The binder covers an exposed β-strand and the neighbouring helix on the catalytic subunit of bacterial molybdopterin synthase. In the starting complex, the 64-residue minibinder paired its first strand with that target strand and laid its second helix against the target helix.

Target sequence: MIEIQVTTEKIPPLQNDDSHTADGAELIFHGRVREEEDGKKLSGIFYEHYEEMAENELQKLAEKTVQKFPISGLSCVHRVGFVQNGEASLRVVIWSKHRAESLEAMAWFISELKTHVPIWKKAVLMRD

Starting binder: LEEKIKVFSKKESFEKAVEENKGKKVLEVKEGENFKAIDYFDGNEITFIMSTTNAEEGFKEYLR

Predicted starting complex, target first:
């Protein structure tokens, strides 16, 4: 099961999903916007993207991840546009039988996302 | 035995998760250069929380 979303909207709460009853582990990762970066206070991060390509590359990456690692599913929601500090810009959920499988897949998925998916961040500094 | 795994890129979120799990049995605490991780148990479910500012390096170090 693969679900990919690129959106300007706030990431919705994760719903309880009983369809994963065969999995022993549910890994939830939130990439949150920090209050500071490089010693400077942020009001948020602005995410730019190459529209159709960003979603297509995320879909392809998720498919590769499921093929490469023994996981049952991956869900990814990435925000674009302005994301204020303290909010999540990224949520990734991986389901697997055991913890190690999800953690290995997540490490690889996040690394590849940063390298290959055309979504770019620009820090928005807090005004004095 | 089911487990819920939450990984936090932000120290404040991890500290909030520690407070939320206060009162549960602590099964294990691990700490490395790039991560800190705690296993909690409530009699039914394991809750694993991890803090890492570099997910790739933190996950790799934890799994090593």
């Amino acid at each position: 099961m693969i679900e990919i979303q690129v959106t300007t909207e706030k990431i919705p709460p994760l719903q309880n999903d009983d369809s994963h009853t065969a999995d022993g582990a549910e890994l939830i990762f939130h990439g949150r916007v920090r209050e500071e970066e490089d010693g400077k206070k942020l009001s948020g991060i602005f995410y730019e993207h190459y529209e159709e390509m960003a979603e297509n590359e995320l879909q392809k990456l998720a498919e590769k991840t499921v093929q490469k690692f023994p996981i049952s599913g991956l869900s990814c929601v990435h925000r674009v546009g302005f994301v204020q500090n303290g909010e999540a810009s990224l949520r990734v959920v991986i389901w697997s039988k055991h913890r190690a499988e999800s953690l290995e897949a997540m490490a690889w998925f996040i690394s590849e996302l940063k390298t290959h998916v055309p979504i770019w961040k620009k820090a928005v500094l807090m005004r004095d | 035995l089911e487990e819920k795994i939450k990984v936090f890129s932000k120290k404040e979120s991890f500290e909030k998760a520690v407070e939320e799990n206060k009162g549960k049995k602590v099964l294990e605490v691990k700490e490395g250069e790039n991560f800190k991780a705690i296993d909690y148990f409530d009699g039914n479910e394991i809750t694993f929380i991890m803090s890492t500012t570099n997910a790739e390096e933190g996950f790799k170090e934890y799994l090593r």

All structures and binding effects here were computed, not measured. Each mutant was made from, and compared with, the best design so far, called the parent. Substitutions are always in the binder.

## S9R

S9, in a binder loop, hydrogen-bonded to the backbone of target R32. The takeaway for S9R was that predicted binding deteriorated. The mutant could not be placed reliably on the target. Arginine may be too long for a spot so near the target backbone.

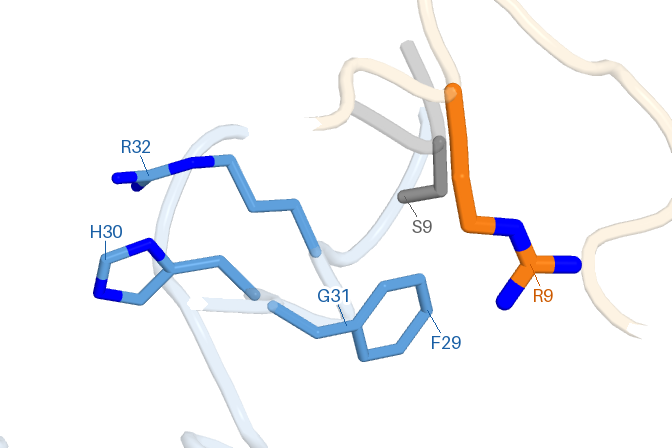
S9R beside target F29, H30, G31 and R32, with the old side chain gray, the new one orange and target residues blue. In every panel, a dashed line is a polar contact in that particular model; the text follows the consensus of the predictions, so the two can differ.

## F48A

F48, on the binder's fourth strand, rested against target R99. The predicted binding verdict on F48A was worse. No dependable binding geometry emerged. Alanine probably removed a broad surface that supported the arginine side chain.

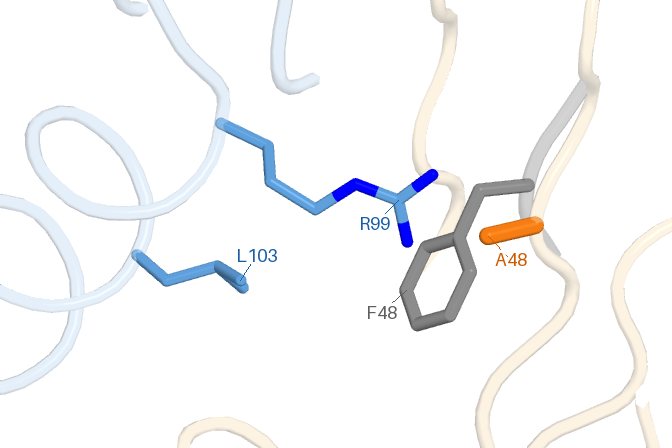
F48A with target R99 and L103.

## I5E

Binder I5 made backbone hydrogen bonds with target E26 and I28 and lay against L27 and R99. In the I5E mutant, modelled recognition of the target was poorer than in the parent. Its placement was uncertain, plausibly because a carboxylate is costly to bury beside leucine, even with arginine nearby.

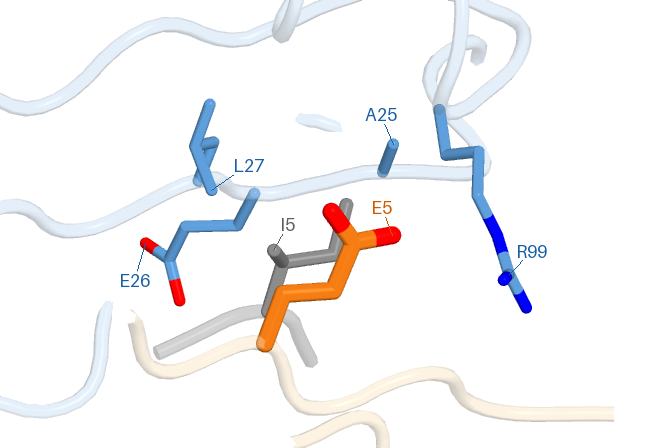
I5E with target A25, E26, L27 and R99.

## E3S/L63E

Binder E3 paired with the backbone of target G24 and E26, touched A25 and formed a salt bridge with R99. Binder L63 contacted target A100, L103 and E104. The upshot of E3S/L63E was weaker predicted binding. No reliable complex emerged. A lost salt bridge or a new acid beside target E104 could be responsible, but this mutant did not separate them.

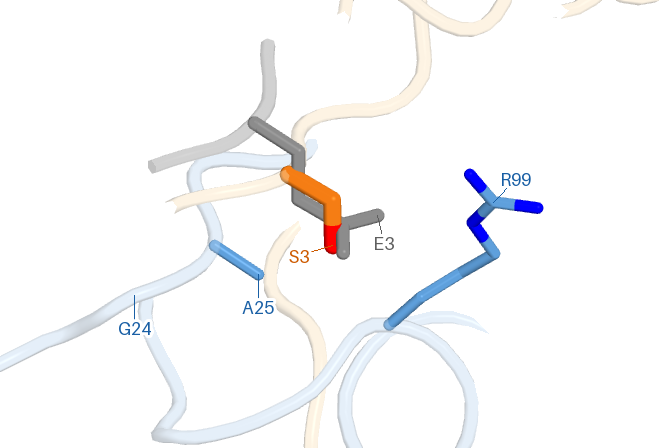
E3S, with the mutant laid onto the parent's pose, near target G24, A25 and R99.

## K6L/A55I

K6, on the binder's first strand, only grazed target I28, while A55, on its second helix, touched target F29. For K6L/A55I, the computed verdict was greatly improved binding, and this mutant became the parent. L6 settled against target I28, I55 reached both F29 and I110, and binder I5 gained packing against target E26. Larger nonpolar side chains probably covered this hydrophobic surface more fully, though neither substitution can be credited alone.

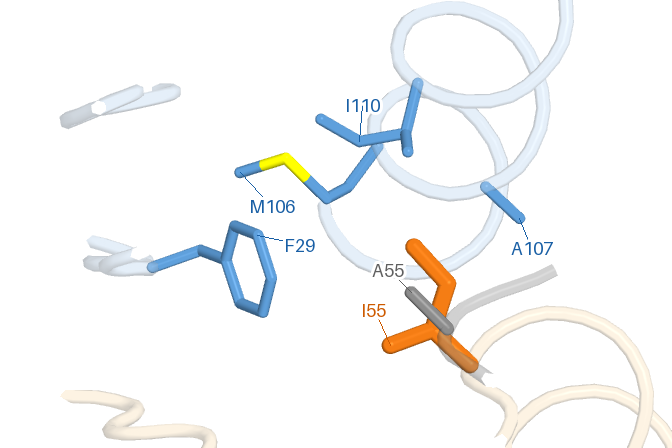
A55I with target F29, M106, A107 and I110.

## K4R

Binder K4, also on the first strand, formed a salt bridge with target E26. With K4R, predicted recognition improved over the parent, and the substitution was carried forward. R4 kept the salt bridge and added contact with target I28, suggesting that arginine's longer reach let it serve both residues.

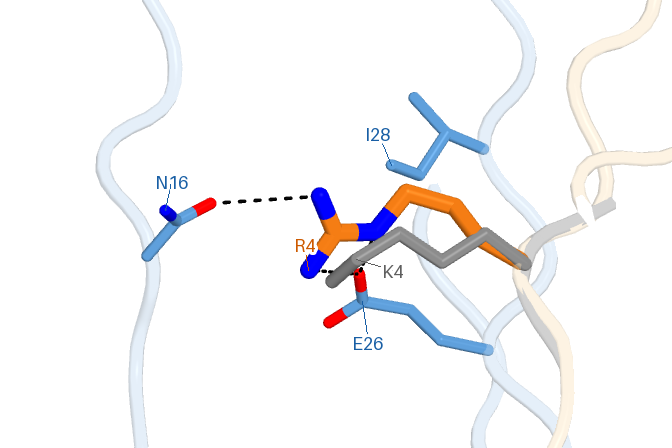
K4R with target N16, E26 and I28.

## S9K

In this parent, binder S9 only brushed target F29, H30, R32 and R34. The takeaway for S9K was a steep fall in predicted binding. The mutant had no well-defined placement. Together with S9R, this suggests that the loop poorly accommodates long, positive side chains near the target's arginines.

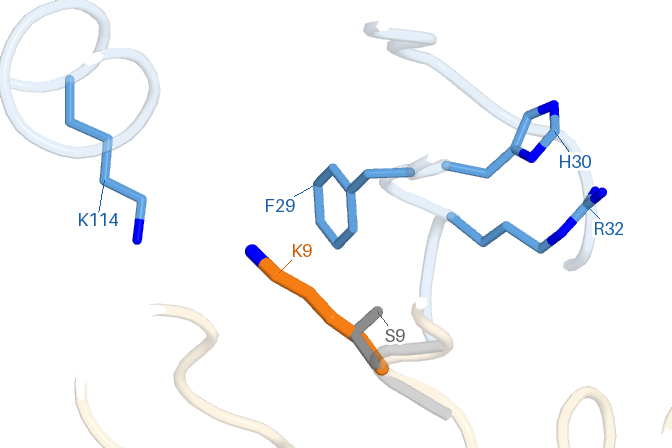
S9K, laid onto the parent's pose, near target F29, H30, R32 and K114.

## L1M/F48Q

Binder L1 made a backbone hydrogen bond with target T21 and touched A25 and E26, while binder F48 leaned on target R99. The verdict on L1M/F48Q was far worse modelled binding. The binder sat differently, with M1 making no consistent contact and Q48 touching and hydrogen-bonding to target K122. Losing the aromatic ring is a plausible cause, given F48A, but L1M may have contributed.

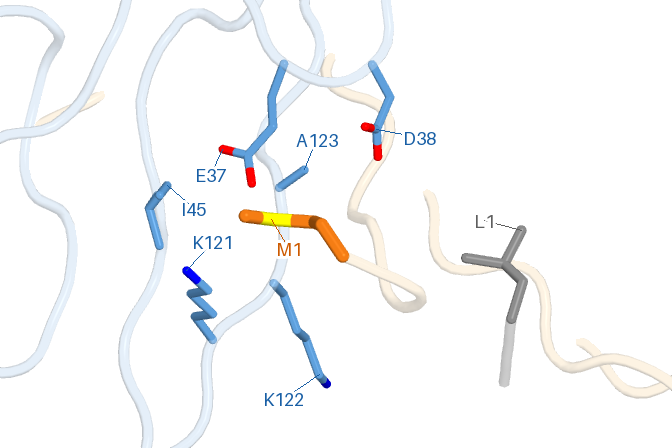
L1M, with the parent laid onto the new pose, near target E37, D38, I45, K121, K122 and A123.

## E3V/I5W

Binder E3 and I5 both paired with the target strand and met target R99, E3 through a salt bridge and I5 through packing. In the E3V/I5W mutant, predicted recognition was far poorer than in the parent. No trustworthy pose was found. Valine cannot form the salt bridge and tryptophan may crowd target L27, so either could have hurt.

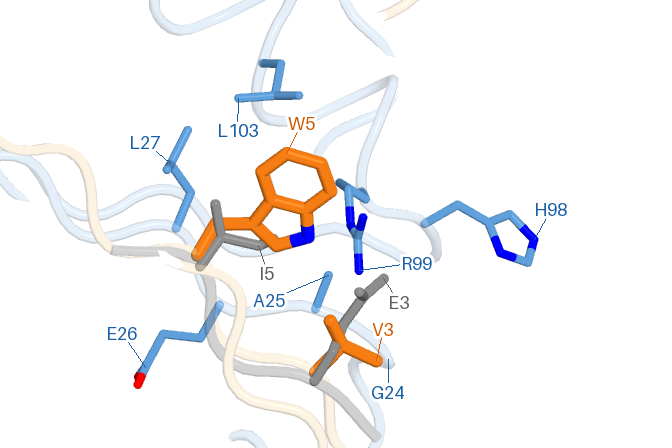
E3V/I5W, laid onto the parent's pose, near target G24 to L27, H98, R99 and L103.

## E3S

Besides its strand pairing and salt bridge, binder E3 in this parent hydrogen-bonded to the backbone of target R99. The result for E3S alone was that computed binding deteriorated sharply. The binder moved, with S3 touching target K122 and pairing with the A123 backbone. Short, neutral serine presumably could not anchor the strand beside R99.

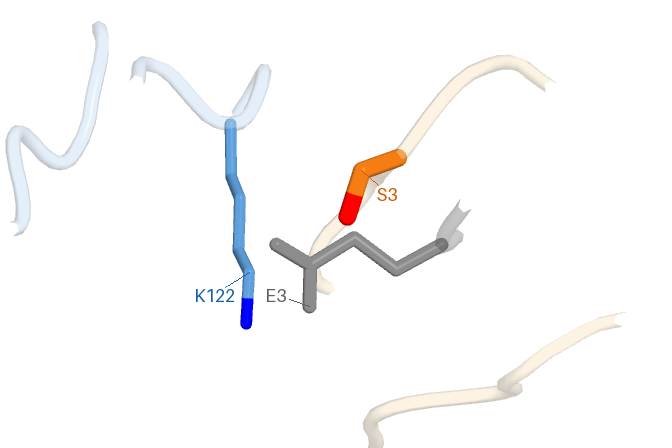
E3S, with the parent laid onto the new pose, near target K122.

## E56D

E56, on the binder's second helix, had hydrogen-bonded to target S111 at the start but now only skimmed A107 and S111. The predicted binding verdict on E56D was much worse. The complex was poorly defined. Aspartate keeps the charge, so its shorter reach or lower helix propensity may be to blame.

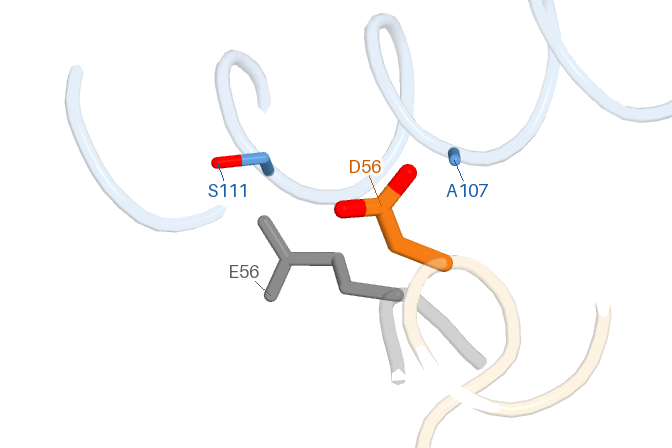
E56D, laid onto the parent's pose, near target A107 and S111.

## L6M

Binder L6 lay against target I28. In the L6M mutant, modelled recognition was about equal to the parent's, and leucine was retained. M6 touched I28 only lightly, suggesting that close packing here was not essential.

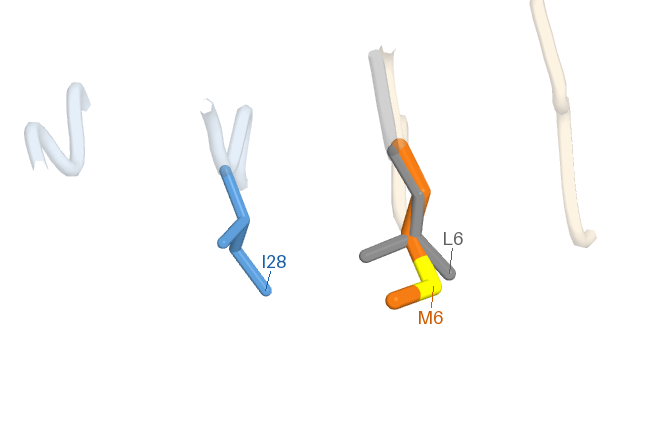
L6M with target I28.

## E56L

Binder E56 made only glancing contact with target A107 and S111. The takeaway for E56L was far weaker predicted binding. The mutant could not be positioned with confidence. Leucine suits helices, so helix propensity alone seems unlikely to explain the preference for glutamate.

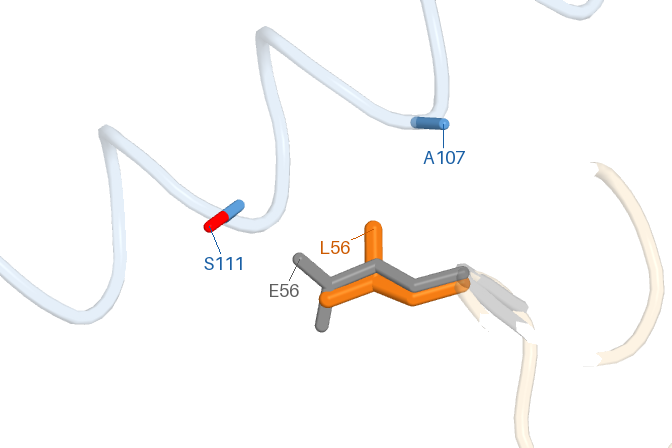
E56L with target A107 and S111.

## E56H

Histidine next replaced binder E56, at the fringe of target A107 and S111. The computed verdict on E56H was that binding worsened greatly. H56 just grazed A107, and such sparse contacts do not explain the loss.

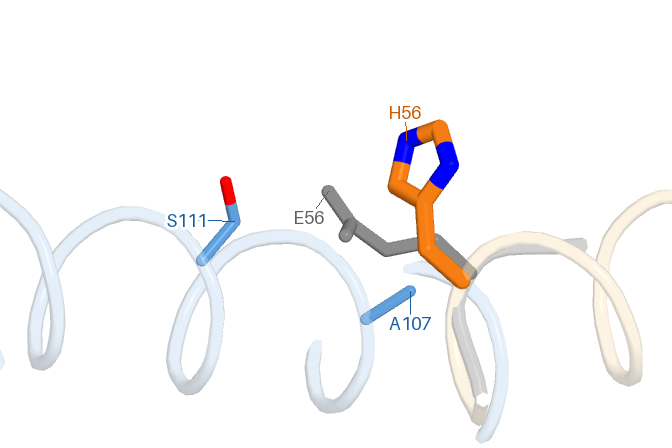
E56H with target A107 and S111.

## E3P

Binder E3 engaged target G24 and E26 through its backbone and R99 through its side chain. With E3P, predicted recognition fell far below the parent's. The pose changed, putting P3 against target K122 with a backbone hydrogen bond to A123. Proline lacks an amide hydrogen for strand pairing, but serine caused a similar shift, so the missing carboxylate may be the shared cause.

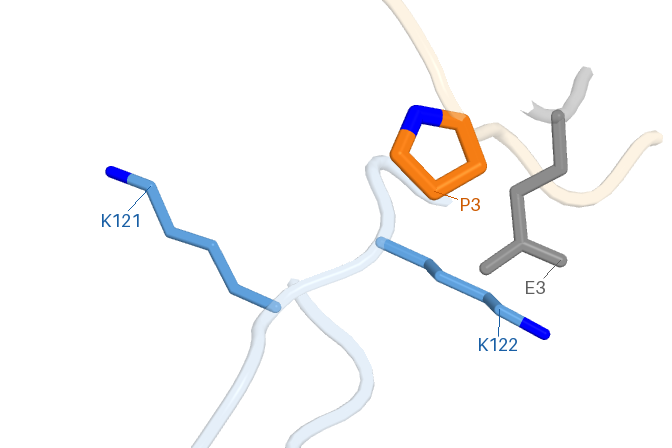
E3P, with the parent laid onto the new pose, near target K121 and K122.

## E45K

E45 sat in a binder loop without any persistent target contact. The upshot of E45K was that predicted binding improved, and this mutant became the parent. K45 made no lasting contact either, and binder E3 lost its hydrogen bond to the target R99 backbone. The contacts do not explain the gain; an effect on overall charge or on the binder's fold is possible.

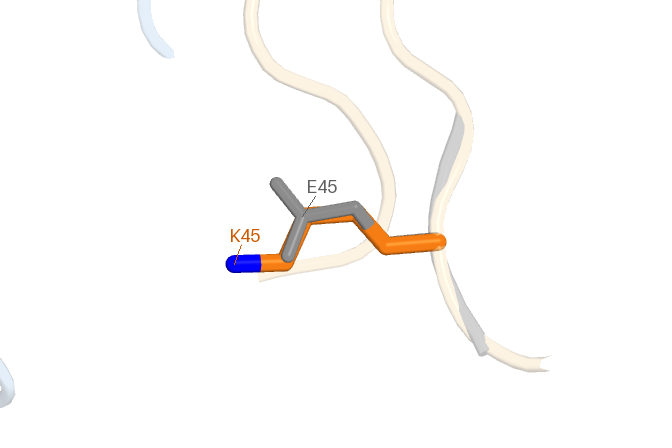
E45K, with no target residue close enough to draw.

## D39N

D39, on the binder's third strand, formed a salt bridge with target R99. The verdict on D39N was worse modelled binding. N39 still hydrogen-bonded to R99. Since the two side chains are similar in shape, the negative charge probably mattered.

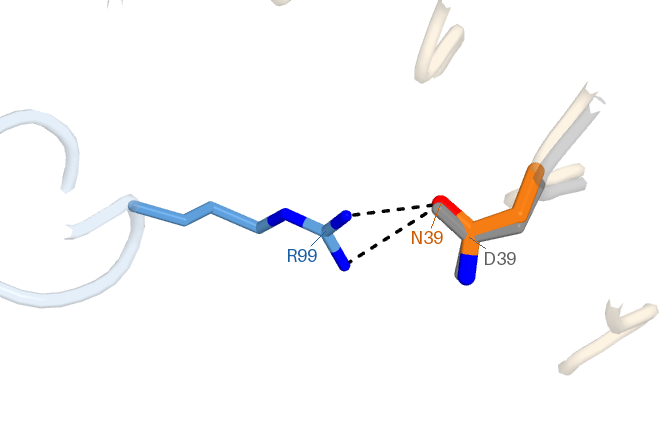
D39N with target R99.

## E56R

Binder E56 still only brushed target A107 and S111. In the E56R mutant, computed recognition was much poorer than in the parent. R56 made the same faint contacts, and binder E3 regained its hydrogen bond to the target R99 backbone. Neither observation accounts for the drop.

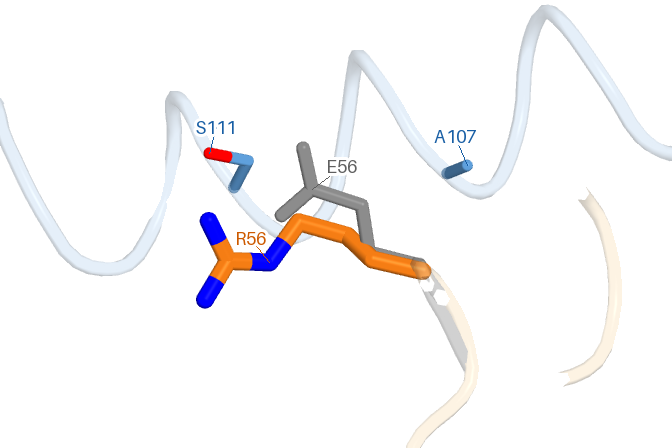
E56R with target A107 and S111.

## L1V

L1, at the binder's N-terminus, rested on target A25 and E26. The takeaway for L1V was that predicted binding declined. V1 kept both contacts and added target H20 and D23, so lost contacts do not explain the result.

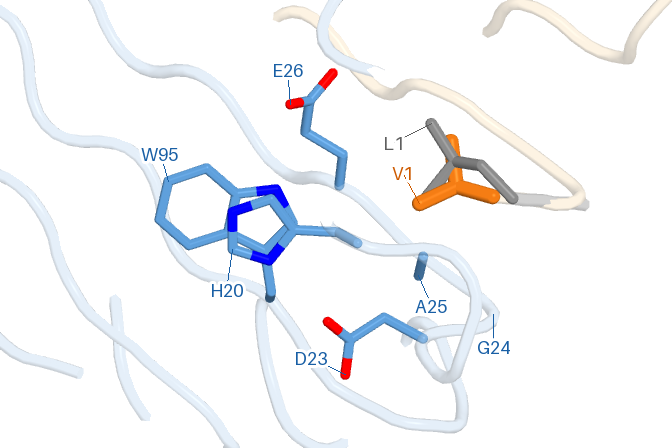
L1V with target H20, D23, G24, A25, E26 and W95.

## The resulting design

The best design overall carried K4R/K6L/E45K/A55I. It was predicted to bind far better than the starting binder, and its interface was modelled with confidence.

Final binder: LEERILVFSKKESFEKAVEENKGKKVLEVKEGENFKAIDYFDGNKITFIMSTTNIEEGFKEYLR

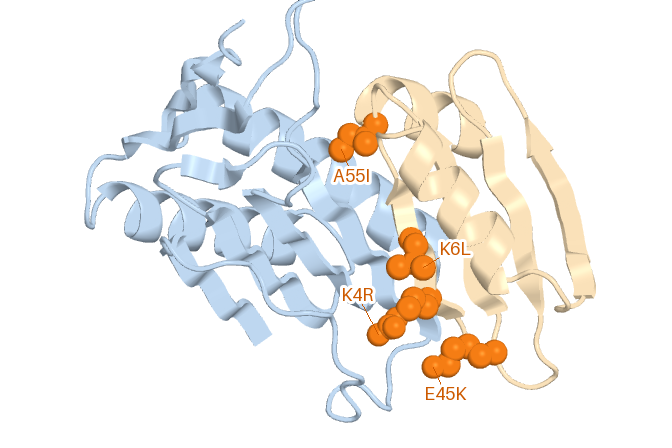
The whole final complex, with the target pale blue, the binder pale orange and side chains that differ from the start as orange spheres.

## What the target wants

The predictions favored a binder strand paired with target G24, E26 and I28 through the backbone of binder positions 2, 3, 5 and 7. They also favored surrounding target R99 with acids at binder positions 3 and 39, isoleucine at 5 and an aromatic ring at 48.

Arginine was preferred to lysine at binder position 4, where it met both target E26 and I28. Nonpolar residues at 6 and 55 were favored as a pair, with leucine or methionine serving at 6 and isoleucine at 55. Binder F59, Y62 and L63 covered the target helix around L103, although none was varied alone. Away from the interface, lysine was preferred to glutamate at binder position 45.

The predictions argued against removing either acid near target R99, putting an acid at binder position 5, losing the ring at 48, placing long basic residues at 9 or shortening L1 to valine. They also strongly favored keeping binder E56, however slight its contact with the target appeared.